Designing a minibinder against catechol 2,3-dioxygenase

The binder covered a patch of catechol 2,3-dioxygenase from Pseudomonadota made up of an arginine-rich helical stretch, a second helical stretch with exposed hydrophobic side chains, and a neighbouring loop and strand. All structures and outcomes here were computed rather than measured, so each verdict on binding is a prediction drawn from a modelled interface.

Target sequence: MFAHVQIGASDLRRMCVFYDRVLVHFGLERAAPLDAAGPAGIIWRVPARRWPQFVIGAPFDGGEATVGHGTQVSFLAAERPVVDAAWRAAMLNGGVDQGQPGLRLRYAPDFYAAYCLDPEGHKLCFVHTREVLG

Starting 63-residue minibinder: GEETTSPVKDEKSAKRLVKFYKDAKKNGEKAYDEDDNPLDPIPKIKKNKDGSISVVVTFRKIK

Predicted structure:
Amino acid sequence: MFAHVQIGASDLRRMCVFYDRVLVHFGLERAAPLDAAGPAGIIWRVPARRWPQFVIGAPFDGGEATVGHGTQVSFLAAERPVVDAAWRAAMLNGGVDQGQPGLRLRYAPDFYAAYCLDPEGHKLCFVHTREVLG
Amino acid sequence: GEETTSPVKDEKSAKRLVKFYKDAKKNGEKAYDEDDNPLDPIPKIKKNKDGSISVVVTFRKIK
């Protein structure tokens, strides 16, 4: 499986407000900055586990972060109300709506998802489906 | 304050999103800036020149 996913961020403080309030619905909490290898990065993970991680950080070359066209990070929700809660948190904390919670039957009969952009324009999906959990 | 612009597919979707923000305020659900100051979301519907519709939300500090 994935060890981590990293996206670029230019305004780490603003991005931390957004991700702290969204990722808690997936059991992910911001880790203490114990590892200082390389440029400053902010990590969310399950508190009892080091991996997997969601990471934001400034690009290593010191340039501005960019959004990868056509990329998307999807977070797996344990149940449909978690999709709703994450989407609400995103909308209240600087996210841009890209698809309100609902079924997406094209992918699976029970594929319940919502989509947004984070404050810097990275596309996210919050999804519940038994096919991914199985 | 901060501002977001969400594209929506039609006027019904725009009104639903506006209602979401109005209901959140009515229910005491607050946004916060990076200094933990509470913000009110202020939604409005915008008709774009190409005929598409967006919802613009301004987040203003609560006094």

At the start, the binder's first helix laid Leu17, Phe20 and Tyr21 across target Trp87, Arg88, Met91 and Leu92, while its first strand ran past target Gly94 to Asp97. Acidic binder residues paired with target Arg13, Arg14, Arg21 and Arg88. Each step changed the working design, meaning the best binder so far, and was compared with it.

1. L17K/A24N was predicted to be severely damaging. In the binder's first helix, Leu17 had rested against target Trp87 and Ala24 had grazed target Leu92. The variant could not be placed reliably on the target. Polar side chains probably suited this hydrophobic surface poorly, though neither change could be blamed alone.

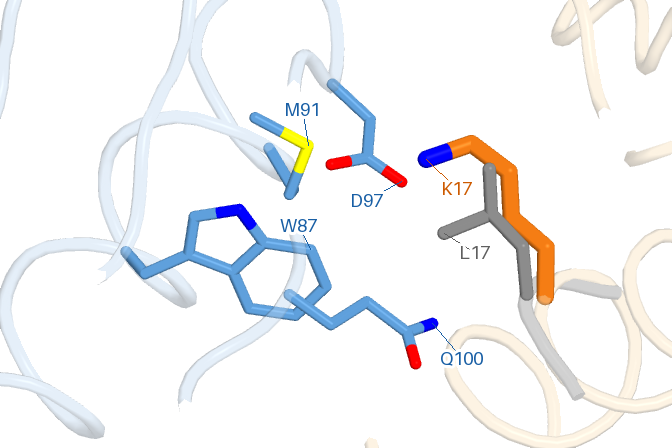
L17K is shown with the old side chain in gray, the new one in orange, and target Trp87, Met91, Asp97 and Gln100 in blue. Each close-up shows one of several predicted models, with close polar atoms joined by dashes; the text follows the consensus of the predictions, so the two can differ.

2. R16K left predicted binding essentially unchanged. Binder Arg16, in the same helix, had only brushed target Gln100. Lysine packed against it, while binder Thr4 lost its contact with target Val96. The swap preserved the positive charge and was not kept.

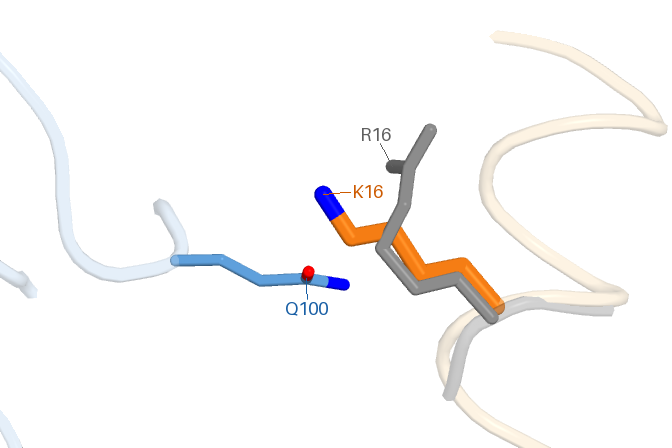
R16K is shown beside target Gln100.

3. S6P/D36E was predicted to be strongly deleterious. Binder Ser6, in the first strand, had hydrogen-bonded to the backbone of target Asp97, and binder loop residue Asp36 had formed a salt bridge with target Arg21. No dependable binding arrangement emerged afterwards. Proline lacks both a hydroxyl and a backbone NH and often distorts strands, making it a plausible culprit, but this step did not separate the changes.

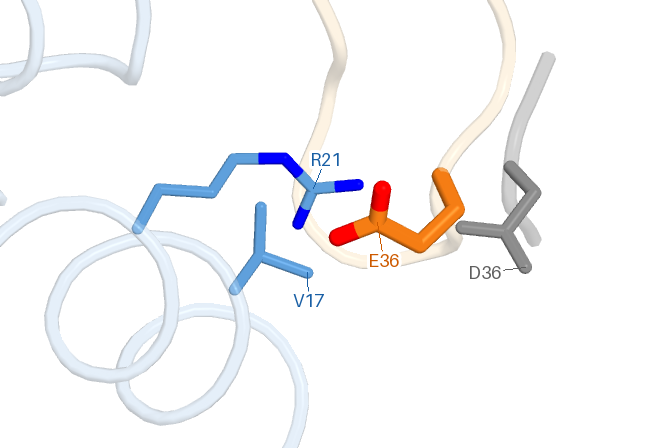
D36E is shown near target Val17 and Arg21, with the variant laid onto the earlier design's pose.

4. With E2F, predicted binding improved. Binder Glu2, in the first strand, had formed a salt bridge with target Arg14. Phenylalanine packed against that arginine and also reached target Asn93 and Gly94. A broad ring covering both regions was apparently worth more than the ion pair. The change entered the working design.

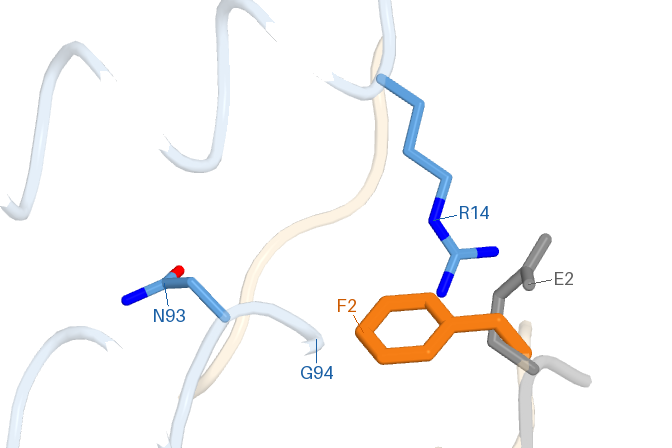
E2F is shown with target Arg14, Asn93 and Gly94.

5. E34D reduced predicted binding. Like the glutamate before it, binder loop residue Asp34 sat near the similarly charged target Asp11, touched target Arg13 and hydrogen-bonded to it through the binder backbone. However, the shorter side chain no longer packed against target Arg14, and neither did binder Phe2. Poorer coverage of that arginine may explain the loss.

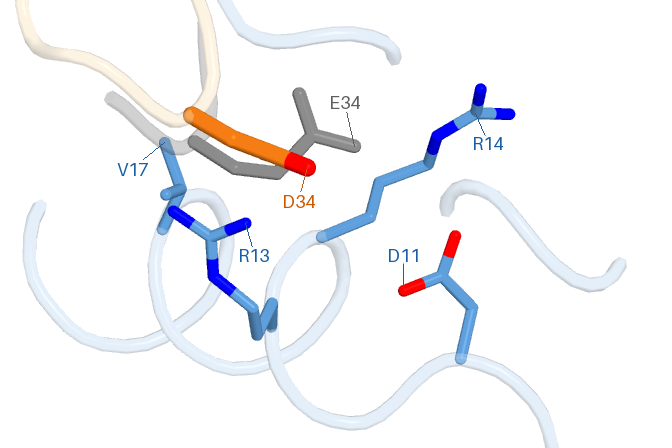
E34D is shown with target Asp11, Arg13, Arg14 and Val17.

6. S6N was predicted to be beneficial. In the binder's first strand, asparagine preserved serine's hydrogen bond to the backbone of target Asp97, and its packing moved from Asp97 to target Val96. The longer amide seemed to fit the target strand better while still satisfying the backbone. It was carried forward.

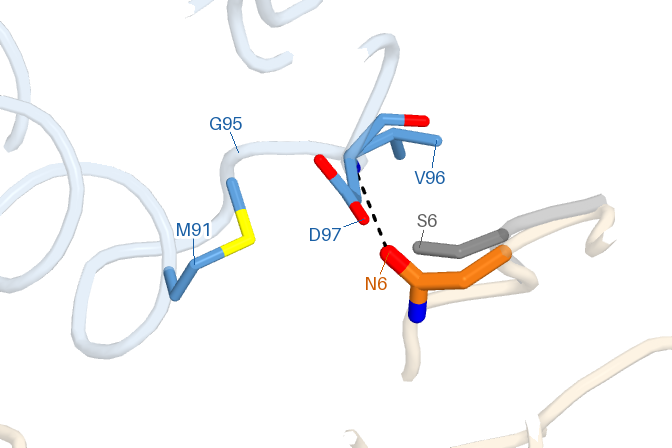
S6N is shown with target Met91, Gly95, Val96 and Asp97.

7. D36E on its own was predicted to be neutral. Binder Asp36 only skimmed target Arg21 in this working design, and glutamate made no lasting contact, so aspartate stayed. The result pointed to proline as the likelier problem in step 3, although the surrounding sequence now differed.

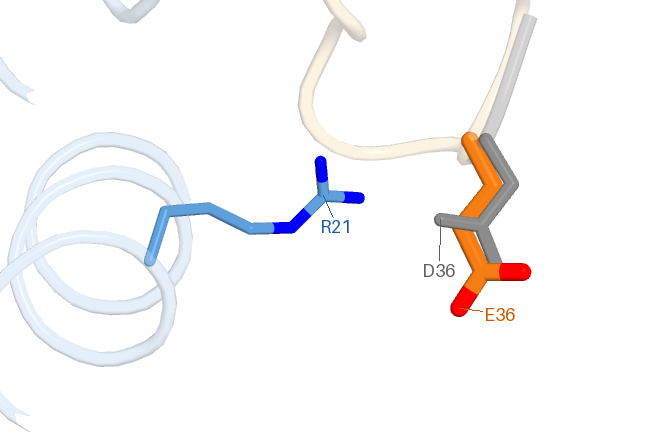
D36E is shown beside target Arg21.

8. F20E sharply reduced predicted binding. Phe20, in the binder's first helix, had nestled among target Trp87, Arg88 and Met91. With glutamate there the binder shifted, and the new residue paired with target Arg80 and touched target Leu103 and Tyr112. Binder Phe2, Asn6 and Glu29 lost their respective contacts with target Asn93, Val96 and Arg88. The ring appeared to be an anchor that a new salt bridge could not replace.

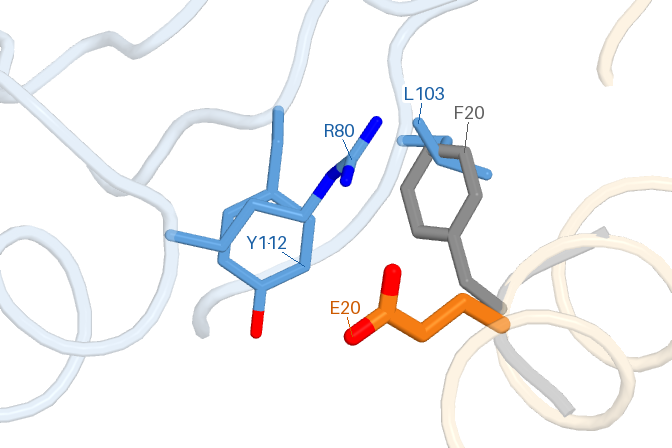
F20E is shown with target Arg80, Leu103 and Tyr112, with the old binder laid onto the new pose.

9. A31S/L39V was predicted to be advantageous. Binder loop residue Ala31 had scarcely reached target Leu92, whereas serine hydrogen-bonded to its backbone. Binder position 39, in the second strand, had no persistent target contact before or after. Binder Tyr32 gained a backbone hydrogen bond to target Asn93, and binder Leu17 left target Trp87. Binder Glu34 lost both its hydrogen bond to target Arg13 and its unfavorable closeness to target Asp11. The new hydrogen bonds offered a plausible explanation, but neither change was tested alone. Both were kept.

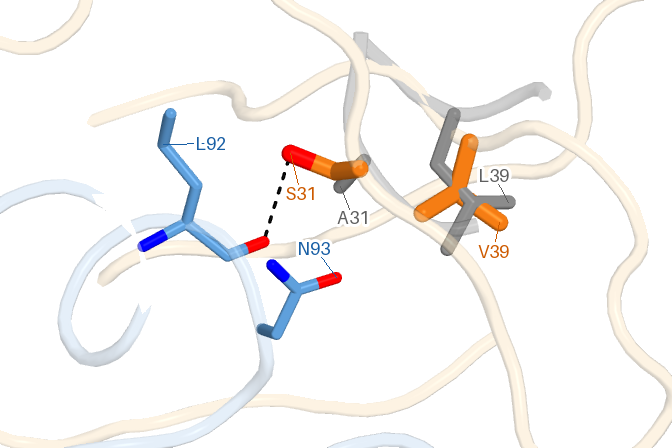
A31S/L39V is shown with target Leu92 and Asn93.

10. D36E, tried on the updated working design, was predicted to be tolerated. Either acid at this binder position formed a salt bridge with target Arg21, but glutamate also approached the negative target Asp20. The extra length brought no evident benefit and was not adopted.

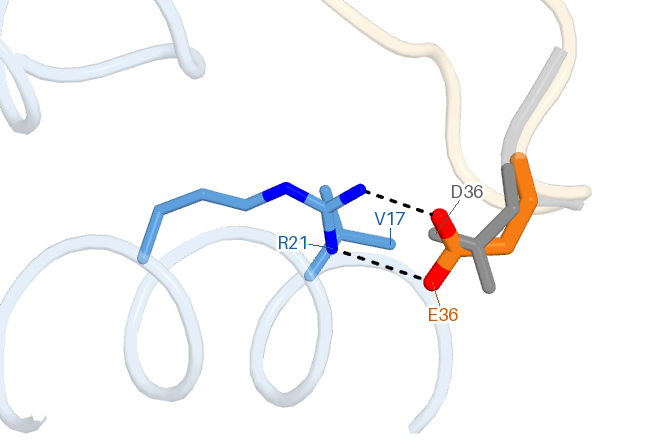
D36E is shown with target Val17 and Arg21.

11. After E3T, predicted binding was about the same. Neither side chain at this position in the binder's first strand engaged the target steadily, which fitted the outcome. Glutamate remained.

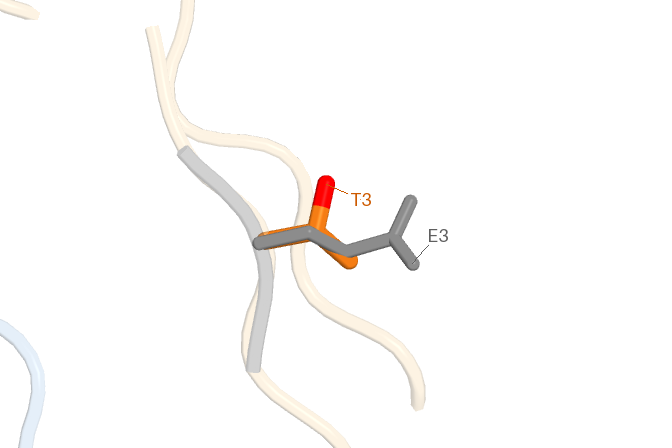
E3T is shown, with no target residue close enough to be drawn.

12. K30R/E34K was predicted to be neutral. Binder loop position 30 only grazed target Leu92 and Asn93 with either residue. Binder Lys34 gained a salt bridge to target Asp11 and kept the packing against target Arg13 and Arg14. Together with step 5, this suggested that reach mattered more than charge at position 34. The pair was not kept.

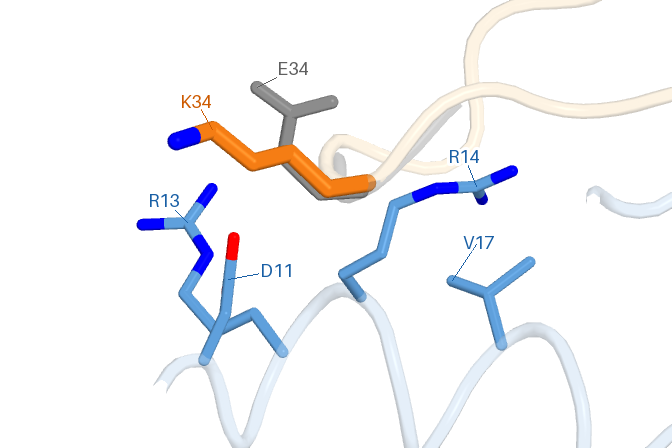
E34K is shown with target Asp11, Arg13, Arg14 and Val17.

13. N6K/D33W was predicted to be highly damaging. Binder Asn6 had engaged target Val96 and the Asp97 backbone, while binder loop residue Asp33 had lightly touched target Arg14 and Val17. The variant had no trustworthy placement, so its contacts could not be read. Lysine may have broken the strand contact, or tryptophan may have crowded the loop.

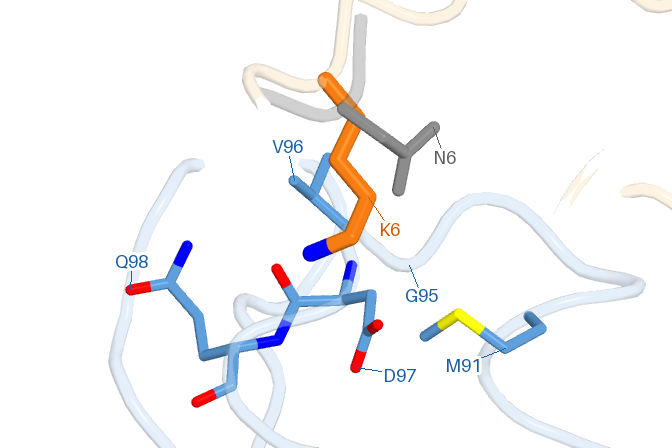
N6K is shown with target Met91, Gly95, Val96, Asp97 and Gln98, with the variant laid onto the earlier design's pose.

14. F2E/S31A greatly reduced predicted binding. Both binder positions returned to their starting residues. Glu2 regained the salt bridge with target Arg14 at the expense of the ring's wider packing, and Ala31 touched target Leu92 without a hydrogen bond. The loss agreed with steps 4 and 9, though each change's share was unknown.

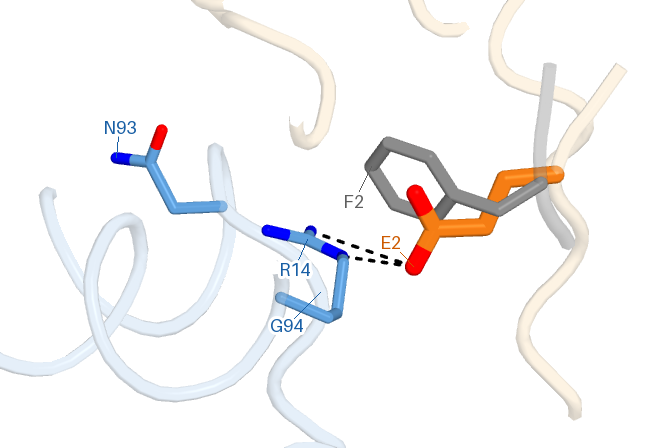
F2E is shown with target Arg14, Asn93 and Gly94.

15. R16Q/S31P was predicted to be markedly deleterious. Binder Gln16 lost arginine's faint contact with target Gln100, and binder Pro31 leaned on target Leu92 without serine's hydrogen bond. Binder Glu29, Tyr32 and Asp36 lost their respective interactions with target Leu92, Asn93 and Arg21, although binder Glu34 regained its backbone hydrogen bond to target Arg13. The pattern suggested that proline reshaped the loop, but glutamine could also have contributed.

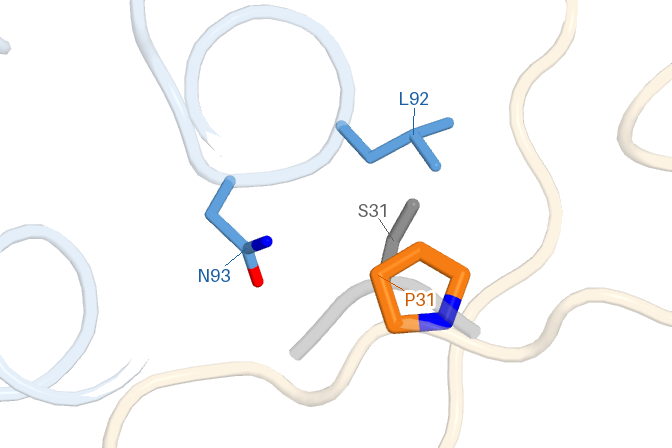
S31P is shown with target Leu92 and Asn93.

16. V8A was predicted to be tolerated. This binder loop position made no stable target contact in either form. Elsewhere, binder Leu17 returned to target Trp87 and binder Phe2 slipped off target Asn93, perhaps an even trade. Valine was retained.

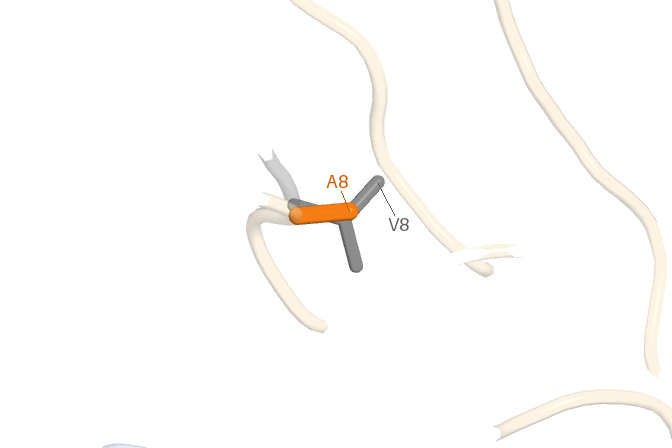
V8A is shown, with no target residue near enough to appear.

17. K44R left predicted binding effectively unchanged. It exchanged one positive residue for another in the binder's second strand, where neither had a consistent partner on the target. The working design stayed as it was.

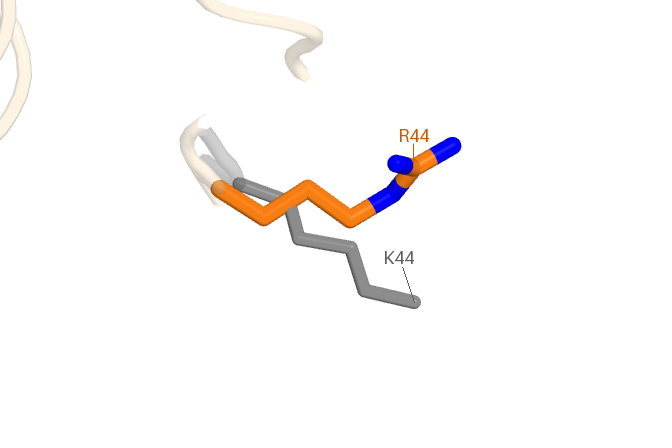
K44R is shown, with no target residue within drawing range.

The best design overall carried E2F/S6N/A31S/L39V. Its predicted binding was greatly improved over the start, and its interface was modelled with confidence.

Final sequence: GFETTNPVKDEKSAKRLVKFYKDAKKNGEKSYDEDDNPVDPIPKIKKNKDGSISVVVTFRKIK

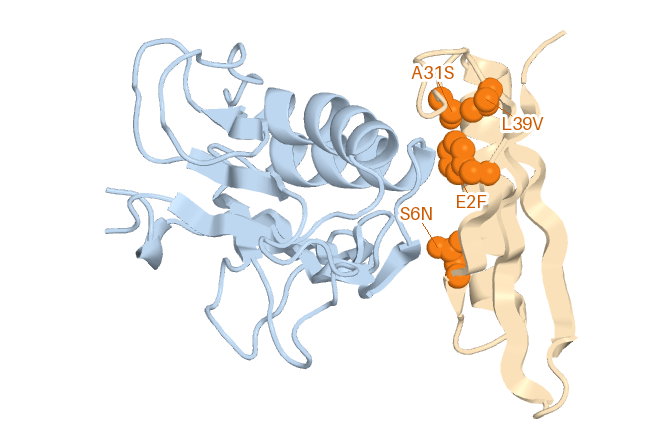
The whole final complex is shown with the target in pale blue, the binder in pale orange, and side chains that differ from the start as orange spheres.

For this target, the predictions favored an aromatic core, with binder Phe20 against target Trp87, Arg88, Met91 and Leu92, supported by binder Tyr21 and Phe59. They also favored a ring at binder position 2, spanning target Arg14, Asn93 and Gly94. Beside these, they preferred compact polar residues that bonded to target backbone: binder Asn6 at target Asp97 and, with less direct evidence, binder Ser31 at target Leu92.

Around the rim, the favored design paired binder Glu29, Asp35 and Asp36 with target Arg88, Arg13 and Arg21, respectively. Either acid served at binder position 36, while position 34 seemed to need enough length to reach target Arg14. The clearest things to avoid were an acid in place of binder Phe20 and shortening binder Glu34 to aspartate. Paired changes also cast suspicion on proline at binder positions 6 and 31, polar residues at 17 and 24, lysine at 6 and tryptophan at 33.